The target is a nucleotide-binding universal stress protein of the UspA family from Halohasta.

Target sequence: MVVLAAISDADTDEQILAEAVKLADAFDDELHVVHVRSYDSLSDTEQDATDKTVKQQTKAIAAAAVEDVDRSVVPVGLIGQPAAEILEYAEEIDTRYLVIGGQKRSPVGKALFGSTTQKVLLGAERPVVTVMG

Starting nanobody, numbered sequentially along its chain: DVQLQESGGGLVQAGGSLRLSCAASGSLSDFTITGWWRQAPGKEREFVARIYDGEIAYLADSVKGRFTISIDSAENTLALQMNRLKPEDTAVYYCFAWDRGRYWGQGTQVTVSS

Here is the predicted structure of the unmutated complex.
């Protein structure tokens, strides 16, 4: 089976990856690291590029994030609506655990998730591990 | 639209070998995932082998050491080499590709007699 970590090209990625590595090692699973970019987030130059080119650039972001990880990792780059792409990929690879980021607290003392994390949690049919930063 | 066409199925005795091929109308290297799934009578479709971005291959535990998956970039074909076949390998084998959508071949029958 596969442990799938979804990263956002942010400082919290290190914490997400650390937990995903522990899970993958514990179950002797494949480790996949996915980064998704929406069409709205692309620069003018990137919007002119082919989908294949943008996917490879996005994969390169995931690959850079795992450069120091001391095990085999499959870096994955996708383009589309982030939650939808993460959920669709998670089903294709038979994911054991989906590892994503979150926030510890809102101003009113409840955990607050970003829009992508909230959509993943609502749509997931696989166990989700939320790494609070 | 991507079209996938399997070939190489048939009847083989236990311990024998078969090589399945899948021809694609588009470049196989453009897909995030390419691979093989199988479905035995009365069972759900199950994973056999896959390649990520044409480079990194994974095989199901039940076929490790017996099956090999590869892409021939020059022929644009996905291959499954099946060695030391067992009656439990009897199934319809489907070529599969994924990139923001699933694409399946029509399937090829593999029958392994004991």

All structures and binding outcomes here are computed predictions rather than measurements.

## Step 1: Asp30, Tyr58 and Arg102

The binder takes Asp30→Tyr in CDR1, Tyr58→Thr in CDR2 and Arg102→Tyr in CDR3. Versus the starting design, which is the initial template, this variant is predicted to be the weaker binder. Neither can be placed reliably on the target, so no contact explains the difference.

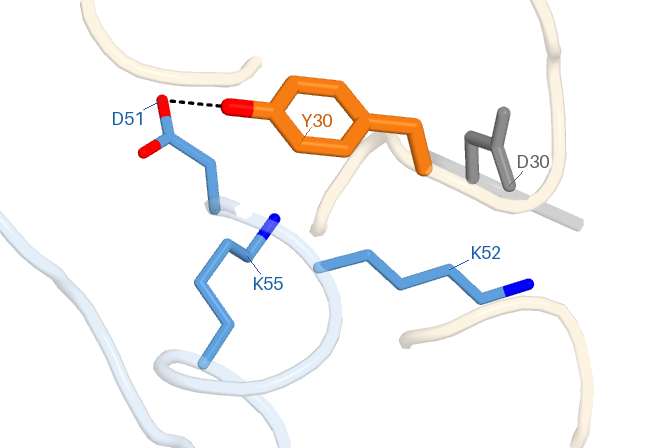
Asp30→Tyr near target Asp51, Lys52 and Lys55, with the old side chain gray, the new one orange and target residues blue. Throughout, dashed lines are the polar contacts of just the one model drawn; the text follows the consensus of the predictions, so the two can differ.

## Step 2: Tyr58

Tyr58→Asn leaves the modelled stability of the complex about unchanged. A small amide replaces the aromatic ring in CDR2, but the binding geometry remains uncertain. The template stays.

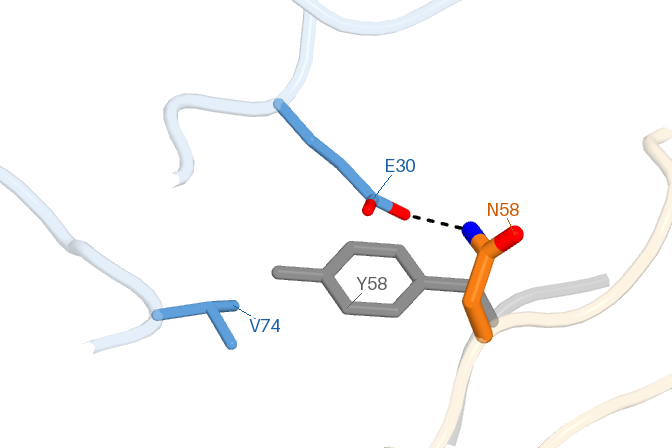
Tyr58→Asn with target Glu30 and Val74.

## Step 3: Arg102

The Arg102→Asn variant is predicted to bind worse and is set aside. With no dependable placement, the cause is unclear, though the single mutation suggests that arginine's charge or reach is useful in CDR3.

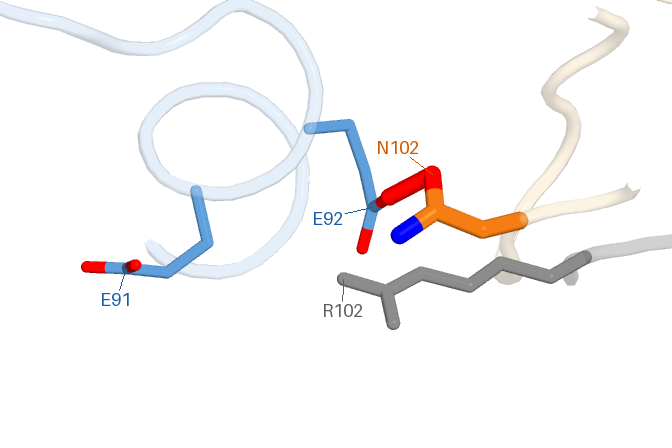
Arg102→Asn with target Glu91 and Glu92.

## Step 4: Phe96

When Phe96→Trp is introduced in CDR3, the predicted complex is about as tight as before. The tryptophan rests against Glu92 on a target helix and hydrogen-bonds to it, which phenylalanine's ring cannot do. These contacts bring no clear gain, and the template stays.

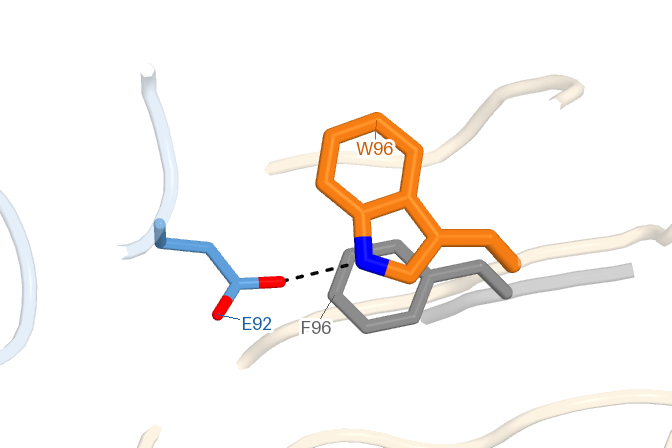
Phe96→Trp with target Glu92.

## Step 5: Arg50, Asp53 and Arg102

Arg50→Gly and Asp53→Glu in CDR2, with Arg102→Gly in CDR3, give what is expected to be a weaker binder than the template. Both arginine side chains disappear, but without a settled interface the loss cannot be traced to any one mutation.

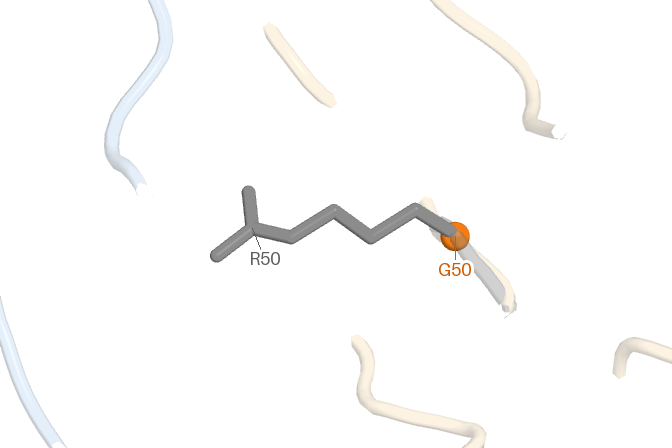
Arg50→Gly, with the old binder laid onto the new pose and no target residue close enough to draw.

## Step 6: Ile33, Tyr58 and Asp99

Together, Ile33→Arg, Tyr58→Phe and Asp99→Tyr destabilize the modelled complex. CDR1 gains a charge, CDR2 loses a hydroxyl and CDR3 trades an acid for a ring. No trustworthy contacts emerge to explain the result, and none is retained.

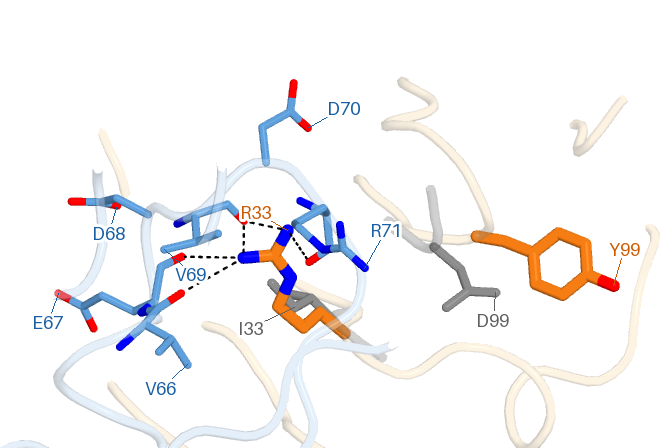
Ile33→Arg and Asp99→Tyr near target Val66 to Arg71, with the old binder laid onto the new pose.

## Step 7: Tyr58, Arg100 and Arg102

The variant with Tyr58→Gly, Arg100→Tyr and Arg102→Lys is predicted to bind worse, and its orientation is unresolved. Every variant so far that replaces binder Arg102 has fallen behind, even this one with a positive charge there, although only step 3 isolates the position.

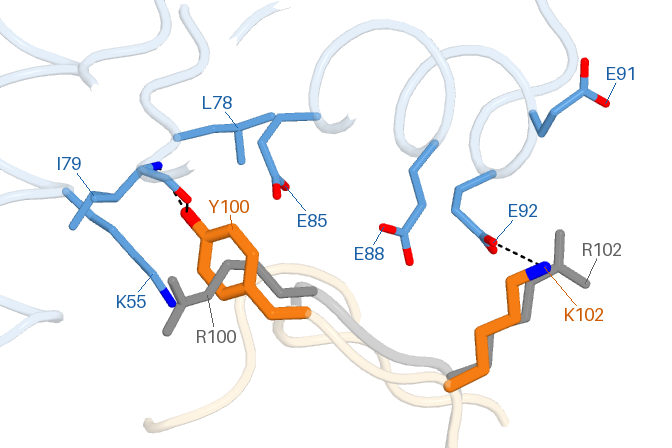
Arg100→Tyr and Arg102→Lys near target residues including Leu78, Glu85, Glu88 and Glu92.

## Step 8: Ser29, Arg100 and Gly101

With Ser29→Phe, Arg100→Gly and Gly101→Arg, the computed complex is essentially no different in strength. CDR1 gains a ring and an arginine shifts one place along CDR3, without defining an interface. The starting design remains the template.

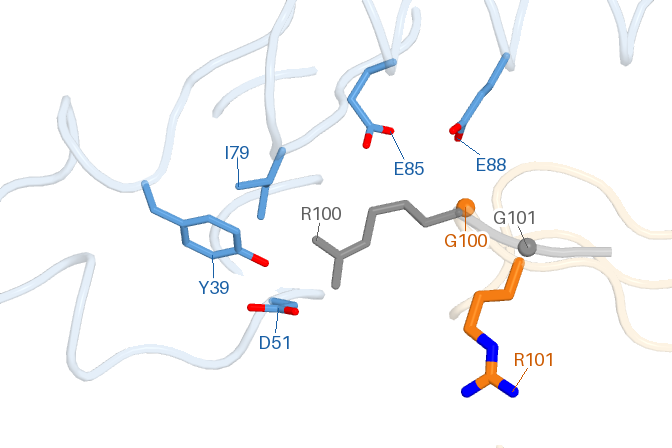
Arg100→Gly and Gly101→Arg near target Tyr39, Asp51, Ile79, Glu85 and Glu88.

## Step 9: Tyr52, Tyr58 and Phe96

Versus the template, the variant with Tyr52→Trp, Tyr58→Val and Phe96→Tyr is predicted to be the stronger binder. It also settles into a defined position. Binder Trp52 lies against His32 and Val74 on the target's strands and hydrogen-bonds to helical Tyr89. Binder Val58 nestles against target Glu30, while binder Tyr96 only grazes target Glu92.

The CDR2 contacts plausibly anchor the nanobody, though no mutation is tested alone. This variant becomes the template.

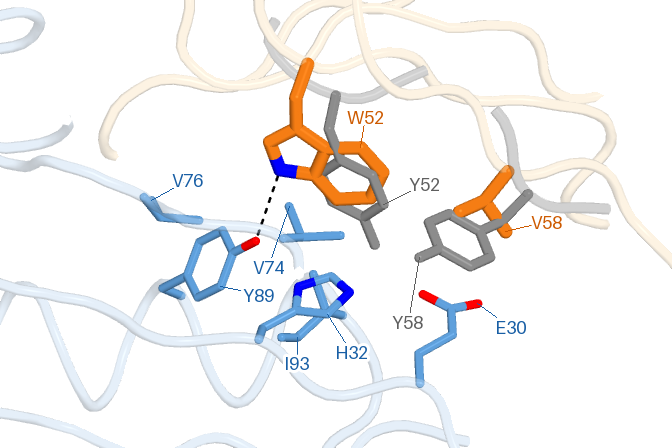
Tyr52→Trp and Tyr58→Val with target residues including Glu30, His32, Val74 and Tyr89.

## Step 10: Asp53

Asp53→Ala is predicted to destabilize the complex. In the template, this CDR2 aspartate forms a salt bridge with Lys59 on a target helix. Alanine offers neither charge nor side-chain hydrogen bonds, which probably explains why the placement becomes uncertain again. Asp53 stays.

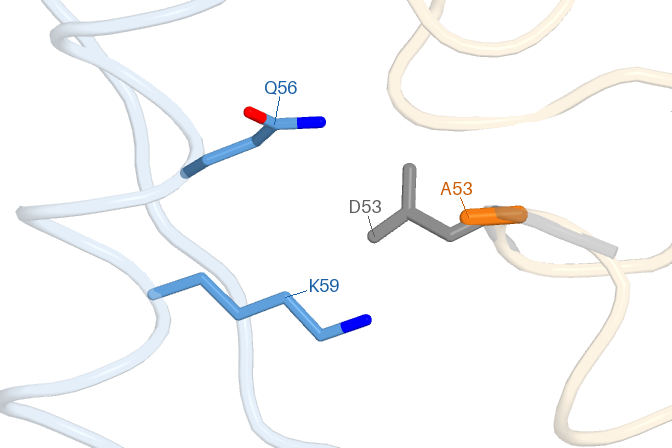
Asp53→Ala with target Gln56 and Lys59.

## Step 11: Trp52, Tyr96 and Arg100

The variant with Trp52→Asn, Tyr96→Lys and Arg100→Gly is predicted to bind better and becomes the template. Binder Asn52 gives up target His32 but keeps the Val74 contact and the Tyr89 hydrogen bond, so these do not require a large ring. Binder Lys96 turns a glancing contact with target Glu92 into a salt bridge.

Binder Gly100 forfeits arginine's salt bridge to target Glu85 and its hydrogen bond to the Ile79 backbone, merely brushing Glu85 and Glu88. Nearby, binder Trp98 gains contact with target Leu78, and Ile33 with Glu92. In CDR1, Asp30 pairs with target Lys52 and loses its backbone hydrogen bond to Lys55, while Ser29 lets go of Lys52.

The new charge pairs and closer packing may outweigh the losses, but the credit belongs to the combination.

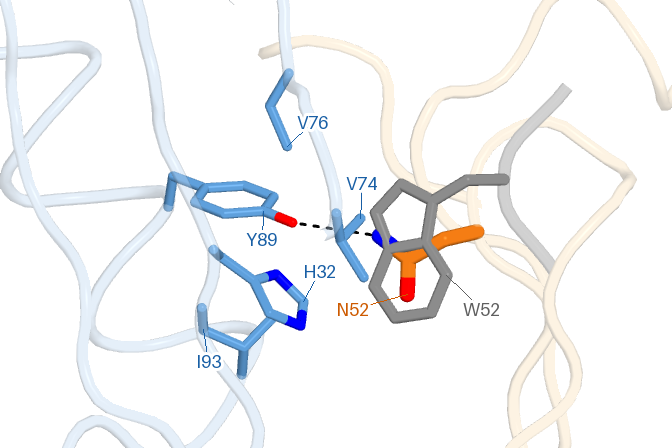
Trp52→Asn with target His32, Val74, Val76, Tyr89 and Ile93.

## Step 12: Asp99

When Asp99→Pro is introduced, the modelled complex is far weaker. The backbone of binder Asp99 hydrogen-bonds to target Lys55, whereas the proline variant has no reliable placement. Proline's rigid ring may distort CDR3 and displace neighbouring Trp98, and the lost negative charge could also matter. The template stays.

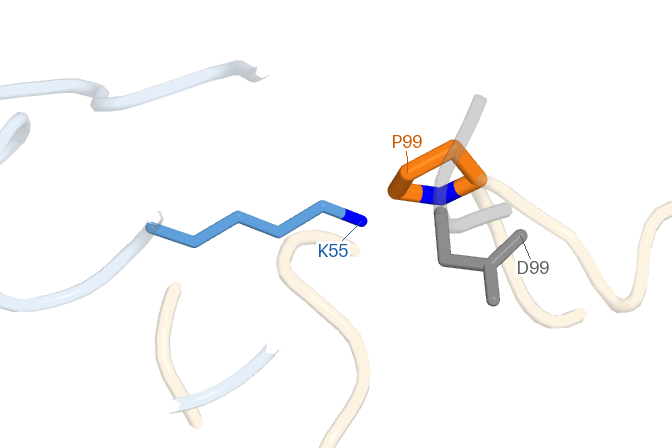
Asp99→Pro with target Lys55, the variant laid onto the earlier design's pose.

## Step 13: Thr32, Val58 and Lys96

Thr32→Phe, Val58→Tyr and Lys96→Phe give what is expected to be a much weaker binder than the template, with no defined interface. Binder Thr32 and Val58 had fitted against target Tyr89 and Glu30, where larger rings may crowd the surface. Phenylalanine also cannot replace the lysine's salt bridge to target Glu92. Any of these could contribute, and all are discarded.

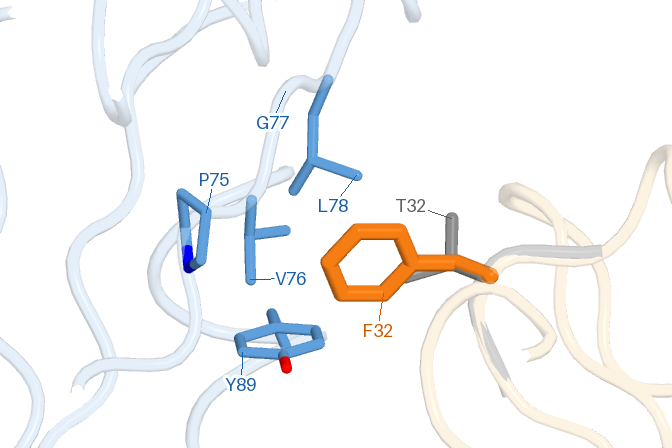
Thr32→Phe near target Pro75 to Leu78 and Tyr89, the variant laid onto the earlier design's pose.

## Step 14: Ile33, Asp53 and Gly100

Ile33→Glu, Asp53→Thr and Gly100→Ser greatly destabilize the predicted complex, and its geometry becomes uncertain. Binder Ile33 had rested against target Tyr89 and Glu92, so a glutamate there risks charge repulsion. Thr53 cannot form the salt bridge to target Lys59, and Ser100 may restrict a turn that glycine allows. Their effects cannot be separated, and the template stays.

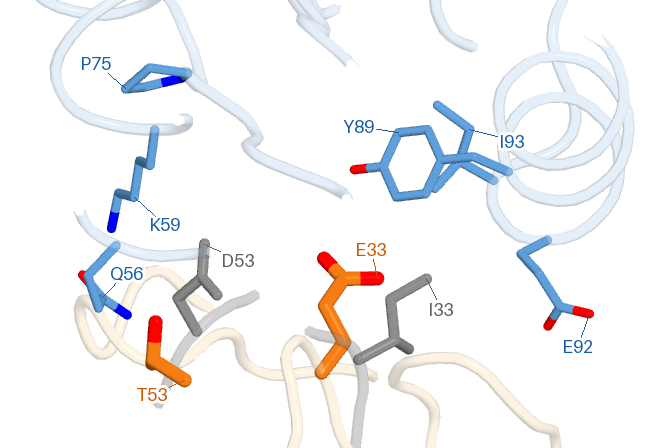
Ile33→Glu and Asp53→Thr near target residues including Lys59, Tyr89 and Glu92, the variant laid onto the earlier design's pose.

## Step 15: Thr32, Asn52 and Trp98

The variant with Thr32→Asp, Asn52→Tyr and Trp98→Tyr is predicted to bind far worse, although it still has a defined position. Binder Asp32 trades contact with target Tyr89 for a salt bridge to Lys55. Binder Tyr52 touches target His32 and Val74 but hydrogen-bonds to Glu30 instead of Tyr89.

Binder Tyr98 keeps target Tyr89 and Glu92, yet loses tryptophan's contact with Leu78 and its packing and hydrogen bond with Glu88. Binder Ile33 leaves Glu92, while Arg102 gains a hydrogen bond to the Glu88 backbone. The new polar contacts apparently cannot repay the poorer fit around target Tyr89, and the template is kept.

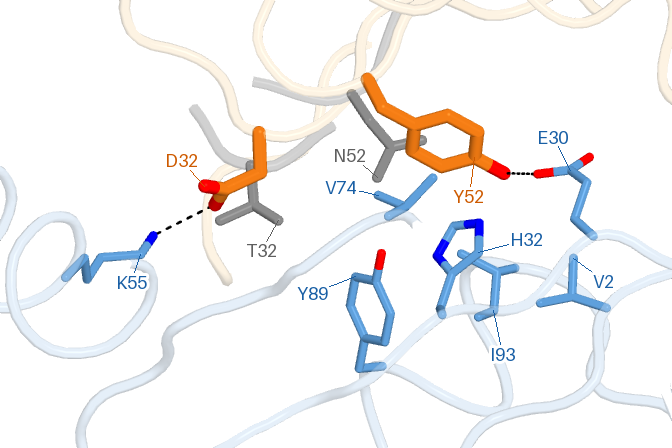
Asn52→Tyr and Thr32→Asp with target residues including Glu30, His32, Lys55, Val74 and Tyr89.

## Step 16: Ile56

When Ile56→Glu is introduced in CDR2, the predicted complex is tighter, and the mutation is kept. The isoleucine had touched target Val74, whereas the glutamate finds no lasting partner, so direct contacts do not explain the gain.

The effect may be indirect. Binder Asp53 exchanges its salt bridge with target Lys59 for a backbone hydrogen bond to that residue and a hydrogen bond to Gln56. Binder Ser29 regains its hydrogen bond to target Lys52, while Ile33 loses contact with Glu92.

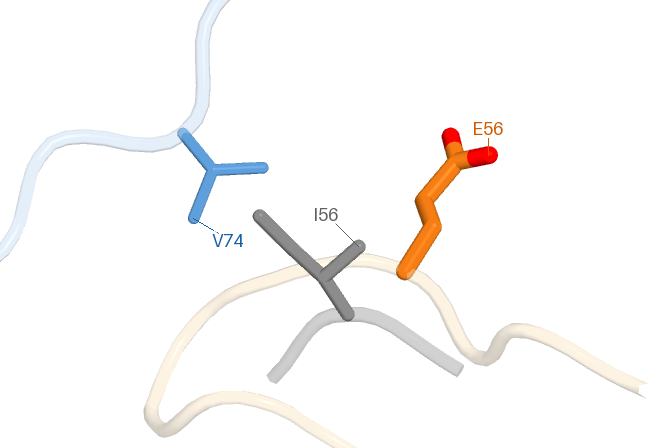
Ile56→Glu with target Val74.

## The resulting design

The best design overall comes from step 16 and differs from the start by Tyr52→Asn, Ile56→Glu, Tyr58→Val, Phe96→Lys and Arg100→Gly. It is predicted to bind far better than the starting nanobody, with moderate confidence in its interface.

Final sequence: DVQLQESGGGLVQAGGSLRLSCAASGSLSDFTITGWWRQAPGKEREFVARINDGEEAVLADSVKGRFTISIDSAENTLALQMNRLKPEDTAVYYCKAWDGGRYWGQGTQVTVSS

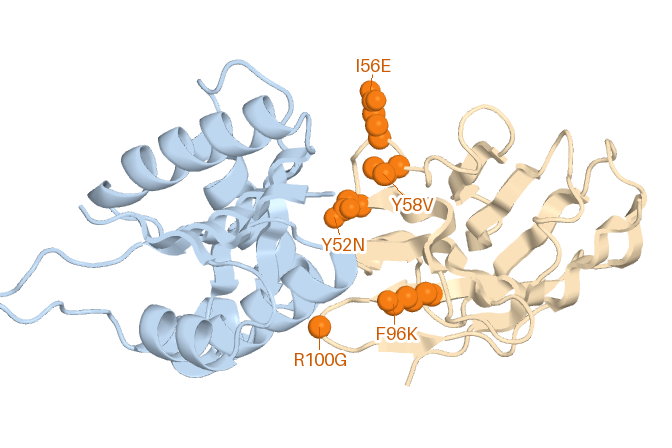
The whole final complex, with the target pale blue, the binder pale orange and side chains that differ from the start as orange spheres.

## What this target favors

The predictions favor a close fit around target Tyr89. Binder Trp98 supplies a broad ring across Leu78, Glu88, Tyr89 and Glu92, Ile33 adds nonpolar contact with Tyr89, and Asn52 hydrogen-bonds to it while touching Val74.

Around this centre, they favor complementary charges. Binder Lys96 and Arg102 pair with target Glu92, and binder Arg50 with target Glu30, against which the compact Val58 rests. The target's lysine-bearing helix suits acidic and polar partners: binder Asp30 and Ser29 at Lys52, Glu55 at Lys59, Asp53 at Gln56 and Lys59, and the Asp99 backbone at Lys55. Glutamate is preferred to isoleucine at binder position 56, even without a direct contact.

Single mutations argue against proline at binder position 99, alanine at 53 and asparagine at 102. Combined mutations suggest, less firmly, avoiding bulk at 32 and 58, an acid at 33 and a smaller ring at 98. An added salt bridge is unlikely to help if the fit around target Tyr89 suffers.